Interviewer: What is the target?

Designer: A STAS/SEC14 domain-containing protein from Aliiglaciecola, possibly just one domain of it.

Interviewer: And where is the site? Here are the sequences of the target and the starting binder, a 116-residue nanobody.

Target: MSYRITVKDNLLHLQYIGYVNGLQVMQVINDPGFLPNLKKVDRAIFDFSNTDEVDLSFEEVKSFGTLGMVESNFIDSLHIIIILSSEAGRARAQHYVDATGTGKWKFDLVLTMQEAMQCFEK

Starting nanobody: EVQLVESGGGLVQAGGSLRLSCAASGSIANALVVGWYRQAPGKQRVVVASILLETLKLYSNSVKGRFTISRDNAKNTVYLQMNSLKPEDTAVYYCWLLMEDLEEYWGQGTQVTVSS

Predicted structure:
């Protein structure tokens, strides 16, 4: 149960490593490197490419997306790329995006870091 | 500004119970997340239990089935009922709130010591 947060060039990279569940997401939200830095950047990558298992229920994902909706009232013009662990995770990631709702944030769902960087070039 | 004060910690024998309280100096009705964290000697502070958006309760695997988090908005208090305590539960316990304006608040901590 691990993650890494790095910030460079107005980009926050949140990388989950190994097993991911709702408590690990709560640990990230509480990390002093997360919300304060998310307020300062214009782009973020939520990276699941190094995960072995993502154990997040539909209810948990919707709750985290609802937190995202509240966050979007305080964090303008954010472009978030979600790097999926596999294509099978797309529907779950889309539920997060849907629960965050329409707002100031733009989302893209991709499978690789290369695809993520291409999204920022558009 | 919200101030948080934990109470209810202490020394207890293994198998015993404690109830921790976290009293807030202001309303917690607008808290998006309430949580209890703990820090054992020489270790990082980690989440033990949380309530998201008033309804979703999350527990660490090590406490699931033994600990129960609850909140009482009328009393501006968050609770952690700890049953079947084990020596590995020995830690300083902190309460944490994330308010709807994204401000975070921490308590000062209360020591829980479980003797074998």
């Amino acid at each position: 149960m691990s993650y890494r947060i790095t910030v460079k060039d107005n980009l926050l990279h949140l990388q989950y490593i190994g097993y991911v569940n709702g408590l690990q997401v709560m640990q990230v939200i509480n990390d002093p490197g997360f919300l304060p830095n998310l307020k300062k950047v214009d782009r973020a990558i939520f990276d699941f490419s190094n995960t072995d298992e993502v154990d997040l229920s539909f209810e948990e994902v919707k709750s985290f997306g609802t937190l995202g909706m509240v966050e979007s009232n305080f964090i303008d013009s954010l472009h978030i790329i979600i790097i999926l662990s596999s294509e099978a995770g797309r529907a779950r990631a889309q539920h997060y995006v849907d629960a965050t709702g329409t707002g100031k944030w733009k989302f893209d769902l991709v499978l690789t870091m290369q695809e993520a960087m291409q999204c920022f070039e558009k | 500004e919200v101030q948080l004060v934990e109470s209810g910690g202490g020394l207890v024998q293994a198998g015993g119970s404690l109830r921790l309280s976290c009293a807030a100096s202001g309303s917690i009705a607008n808290a998006l997340v309430v949580g209890w964290y703990r820090q054992a000697p020489g270790k990082q502070r980690v989440v033990v239990a949380s309530i998201l958006l008033e309804t979703l309760k999350l527990y660490s695997n090590s406490v699931k089935g033994r600990f129960t988090i609850s909140r009482d908005n009328a009393k501006n208090t968050v609770y952690l009922q700890m049953n079947s305590l084990k020596p590995e539960d020995t830690a300083v316990y902190y309460c944490w709130l994330l308010m709807e304006d994204l401000e975070e608040y921490w308590g000062q901590g209360t020591q829980v010591t479980v003797s074998s």

Designer: The site is helical, covering parts of the target from Gly22 to Lys39 and from Glu59 to Phe74. The nanobody's framework meets Leu23, Gln27 and Asn30, while its CDR loops reach Met26 and the second stretch. Numbering is sequential along each chain, with no antibody scheme. All structures and effects here are computed predictions, and real binding may differ.

Interviewer: Summarise what L53H/D101R does to binding.

Designer: It reduces predicted binding. In CDR2, Leu53 lies against the target's Ser63 and Thr66, and histidine adds hydrogen bonds to the backbone of Ser63 and Leu67. In CDR3, Arg101 meets the target's Phe74 as aspartate does. The contacts don't explain the loss, and the starting design remains the incumbent.

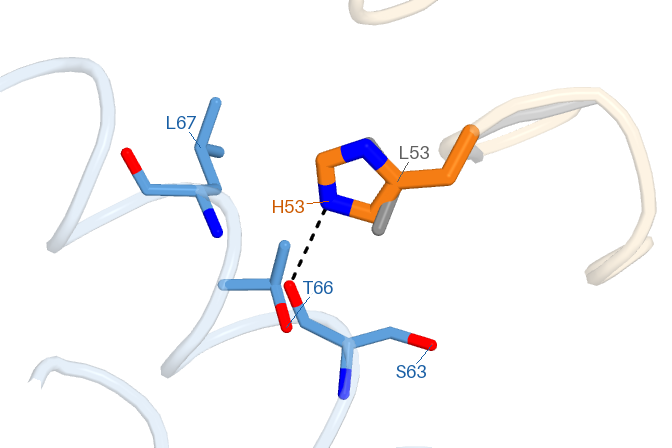
L53H beside the target's Ser63, Thr66 and Leu67, with the old side chain gray, the new one orange and target residues blue. Each close-up shows one of several predicted models, with close polar atoms joined by dashes; only those that persist from model to model count as bonds in the text.

Interviewer: Does L53P/E104Q make it a weaker binder?

Designer: Stronger, in fact, according to the prediction. Pro53 rests against the target's Thr66 and Leu67, with a backbone hydrogen bond to Ser63, and its ring may steady the loop. In CDR3, Gln104 hydrogen-bonds to the target's Asn30, which glutamate only grazes. Both mutations enter the incumbent.

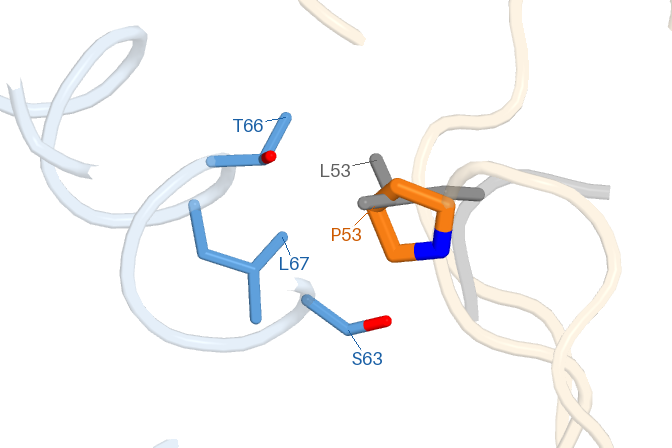
L53P with the target's Ser63, Thr66 and Leu67.

Interviewer: What's the outcome of P53Q/L56K/W96Y?

Designer: A large predicted reduction. Gln53 keeps only the target's Thr66, Lys56 in CDR2 holds Glu60 but loses Glu59, and Tyr96 in CDR3 holds Asn30 but loses Met26. Any of these losses could contribute.

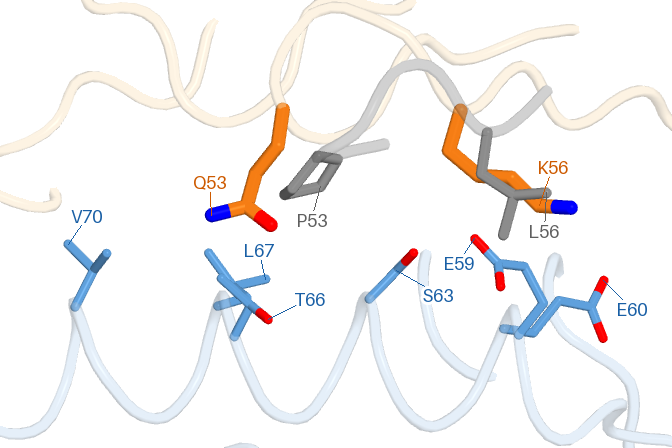
P53Q and L56K near the target's Glu59, Glu60, Ser63 and Thr66.

Interviewer: Imagine the incumbent with V33I/E100N/D101N. How would its affinity compare?

Designer: Predicted affinity is higher, so this becomes the incumbent. Ile33 in CDR1 keeps the target's Met26 but loses Leu67. Asn100 still only skims Val70 and Phe74, and Asn101 eases away from Phe74. The contacts offer no clear reason, though shedding negative charge near an acidic, partly hydrophobic surface may help.

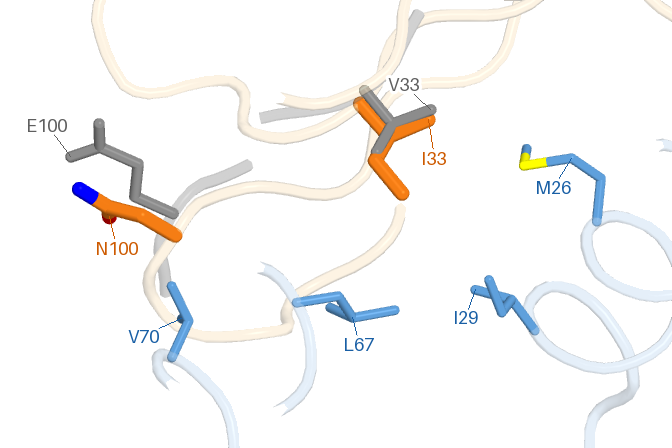
V33I and E100N with the target's Met26, Ile29, Leu67 and Val70.

Interviewer: Is L32F/P53T an improvement or a liability?

Designer: A predicted liability. In CDR1, Phe32 adds the target's Thr66 to leucine's contacts with Leu67 and Val70. Thr53, however, loses Thr66 and the backbone hydrogen bond to Ser63, which may outweigh that gain.

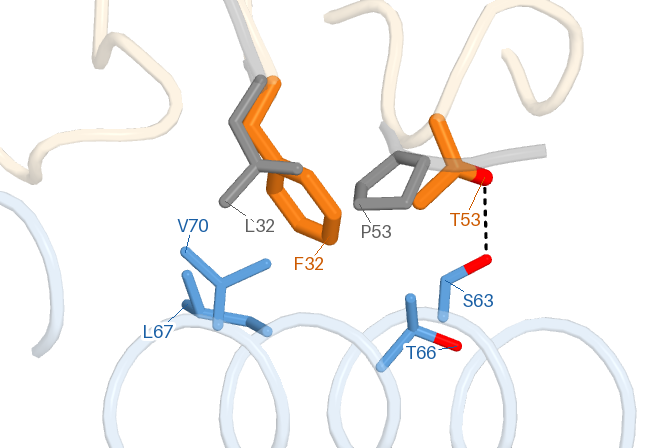
L32F and P53T with the target's Ser63, Thr66, Leu67 and Val70.

Interviewer: What do you expect from L32F/L98K/N101Q?

Designer: Greatly diminished binding in the model. Phe32 keeps the target's Leu67 and Val70, and Gln101 moves onto Phe74. In CDR3, Leu98 lightly brushes the target's Ile29, Leu35 and Leu67, whereas lysine lies against Leu67. A charge in that greasy patch is plausibly costly, though this variant doesn't isolate it.

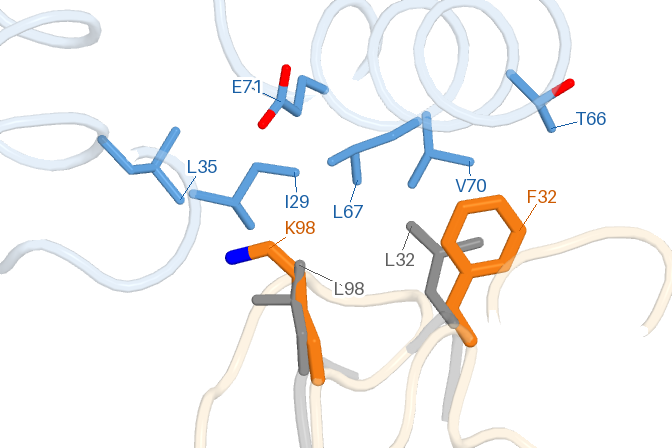
L32F and L98K near the target's Ile29, Leu35, Leu67 and Val70.

Interviewer: And the consequence of L32Y/I33Q/Q104T?

Designer: Sharply reduced predicted binding. Tyr32 keeps the target's Val70 but loses Leu67, and Thr104 gives up glutamine's already faint contact around Asn30. Gln33 still meets the target's Met26, but a polar amide probably suits methionine less well than isoleucine does.

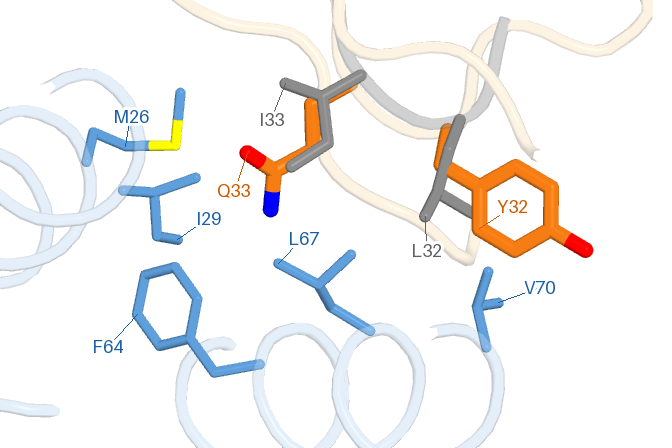
L32Y and I33Q near the target's Met26, Leu67 and Val70.

Interviewer: Would W96F/N101L weaken binding?

Designer: Yes, it is predicted to be much weaker. Leu101 settles against the target's Phe74, but Phe96 keeps only Asn30 and loses Met26, just as tyrosine does. Tryptophan's larger ring system may be needed to span both, although neither replacement comes alone.

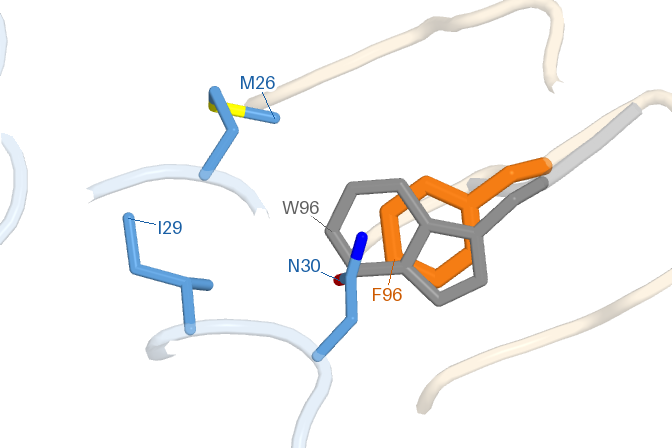
W96F with the target's Met26, Ile29 and Asn30.

Interviewer: What's the outcome of L52W?

Designer: A reduction in predicted binding. Leu52 in CDR2 nestles against the target's Met26, Ser63 and Phe64. Tryptophan keeps these and adds Ile29, but the framework's Arg45 loses its backbone hydrogen bond to the target's Gln27. The extra bulk may shift how the nanobody sits.

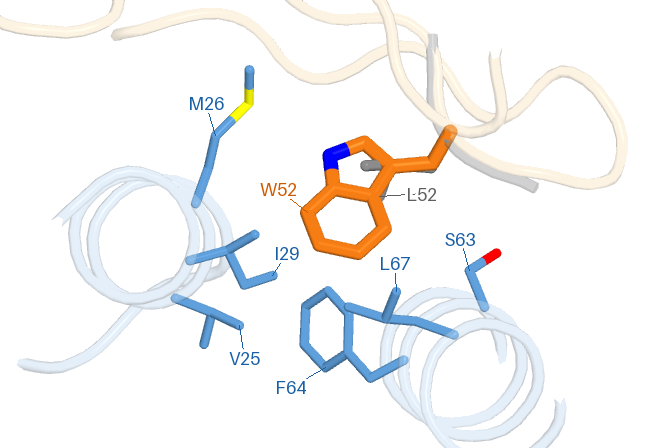
L52W among the target's Met26, Ile29, Ser63 and Phe64.

Interviewer: How would affinity compare with L58K alone?

Designer: It is predicted to be lower than the incumbent's. Leu58 in CDR2 covers the target's Gly22 and Glu60. Lysine forms a salt bridge with Glu60 but leaves Gly22. Surface ion pairs compete with water, so this one may not repay the lost packing.

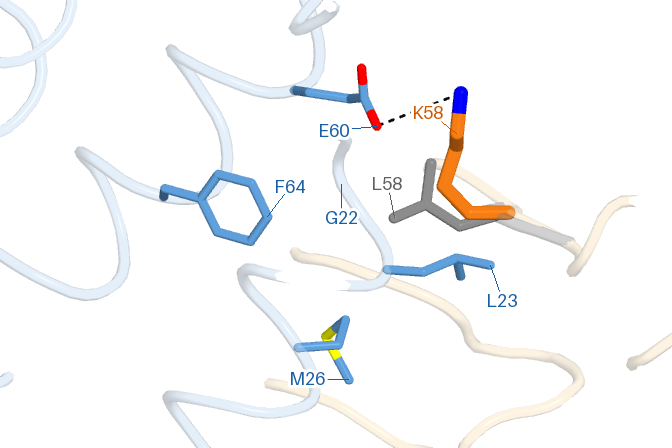
L58K near the target's Gly22 and Glu60.

Interviewer: Does P53L help or hurt?

Designer: It hurts predicted binding. Leucine touches the target's Ser63 and Thr66, but the backbone hydrogen bond to Ser63 disappears, as does the contact between the framework's Val47 and the target's Gln27. This lone reversal shows that proline itself contributes, perhaps by shaping the loop.

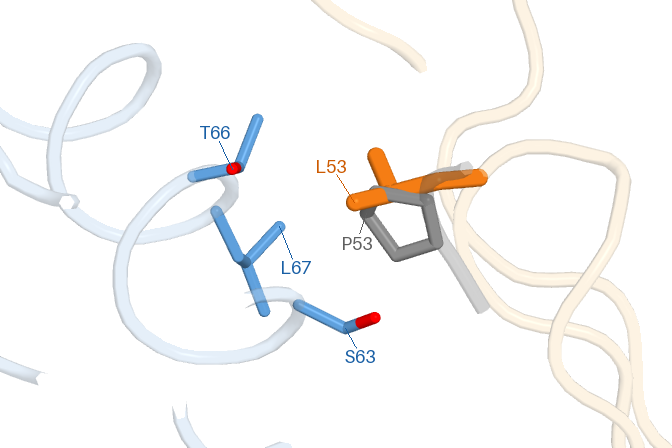
P53L with the target's Ser63, Thr66 and Leu67.

Interviewer: What is expected of I33V/P53L/N101D?

Designer: Diminished binding is predicted. Val33 keeps the target's Met26 and Asp101 returns to Phe74, while Leu53 again lacks the hydrogen bond to Ser63. Since P53L is unfavorable alone, this says little about the other two mutations.

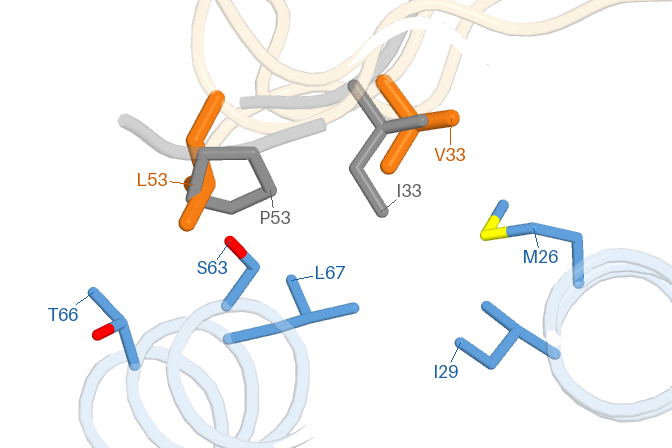
P53L and I33V near the target's Met26, Ser63 and Thr66.

Interviewer: Summarise the effect of L52K.

Designer: Reduced binding, as modelled. Lysine keeps the target's Met26 and Phe64 and forms a salt bridge with Glu60, but it loses Ser63, and the binder's Leu58 comes off Glu60. Together with the tryptophan result, this suggests the spot prefers a medium-sized hydrophobic side chain.

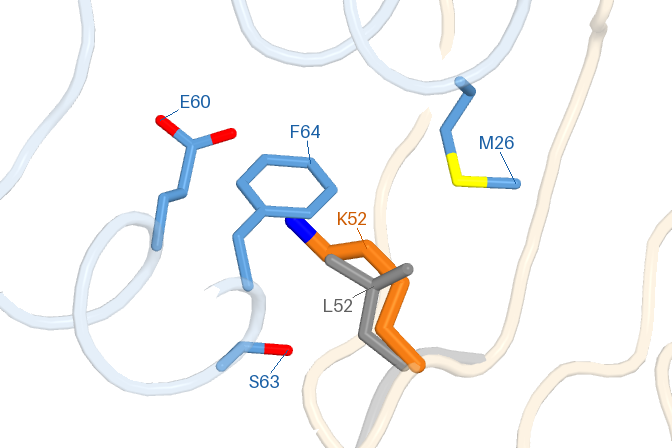
L52K with the target's Met26, Glu60, Ser63 and Phe64.

Interviewer: Does L98Y make it a weaker binder?

Designer: No, it is predicted to be stronger, and it becomes the incumbent. Tyrosine presses against the target's Ile29, Leu35 and Leu67, which leucine only brushes, and hydrogen-bonds to Glu71. The binder's Ile33 gains Leu67 as Leu32 loses it, and Leu102 gains Leu35. The ring seems to fill a hydrophobic hollow while its hydroxyl finds a polar partner.

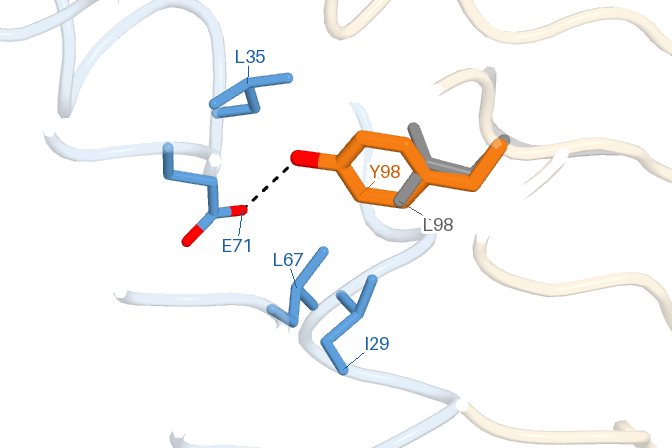
L98Y with the target's Ile29, Leu35, Leu67 and Glu71.

Interviewer: What's the outcome of P53A/L56P/Y98D?

Designer: A steep predicted drop. Ala53 makes no lasting contact, though Pro56 keeps the target's Glu59 and Glu60, and the binder's Glu54 loses a salt bridge with the target's Lys62. Asp98 forfeits tyrosine's packing and hydrogen bond, and its charge probably suits neither the hydrophobic hollow nor nearby Glu71.

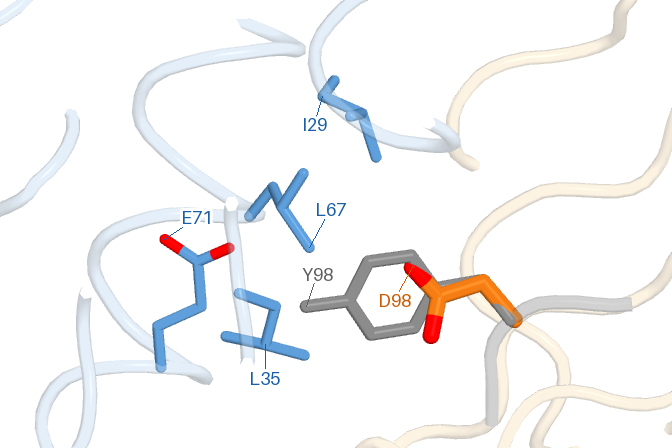
Y98D with the target's Ile29, Leu35, Leu67 and Glu71.

Interviewer: Imagine L32W/L102F instead. How would affinity compare?

Designer: Predicted affinity is far lower. Trp32 reaches only the target's Val70, as leucine does. In CDR3, Phe102 keeps the target's Glu71 and Phe74 but trades Leu35 for Lys39 and Ile75. The Glu54 salt bridge goes too. The larger rings may disturb the fit, but their effects can't be separated.

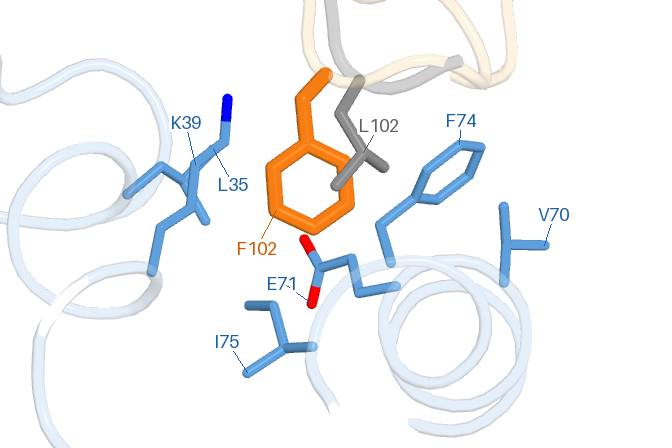
L102F near the target's Leu35, Lys39, Glu71, Phe74 and Ile75.

Interviewer: Which design is best overall?

Designer: The one carrying V33I/L53P/L98Y/E100N/D101N/E104Q. It is predicted to bind far better than the starting nanobody, with a confidently modelled interface.

Its sequence is: EVQLVESGGGLVQAGGSLRLSCAASGSIANALIVGWYRQAPGKQRVVVASILPETLKLYSNSVKGRFTISRDNAKNTVYLQMNSLKPEDTAVYYCWLYMNNLEQYWGQGTQVTVSS

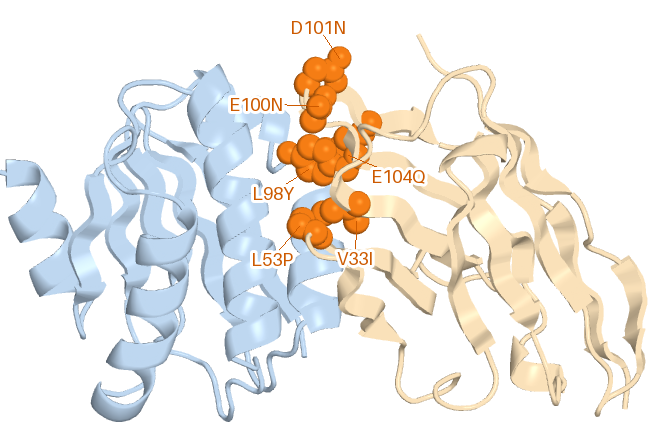
The whole final complex, with the target pale blue, the binder pale orange and side chains that differ from the start as orange spheres.

Interviewer: So what does this target want from a binder?

Designer: The predictions favor well-fitted hydrophobic side chains around the target's Met26, Ile29, Leu35 and Leu67. Single mutations give the clearest support for the binder's Tyr98, which fills the hollow and reaches Glu71, for Pro53 beside Ser63 and Thr66, and for leucines at 52 and 58.

With less certainty, they favor tryptophan at binder position 96, aliphatic side chains at 32, 33, 56 and 102, and neutral amides at 100, 101 and 104. The framework's Tyr37, Arg45, Val47 and Trp106 hold the target's Leu23 to Asn30 stretch, while Glu54 pairs with Lys62.

They argue against trading leucine packing for a salt bridge to the target's Glu60 and against extra bulk at binder position 52. Charge at 98, aromatic rings at 32 or 102 and smaller rings at 96 also look unfavorable, though these appear only alongside other mutations.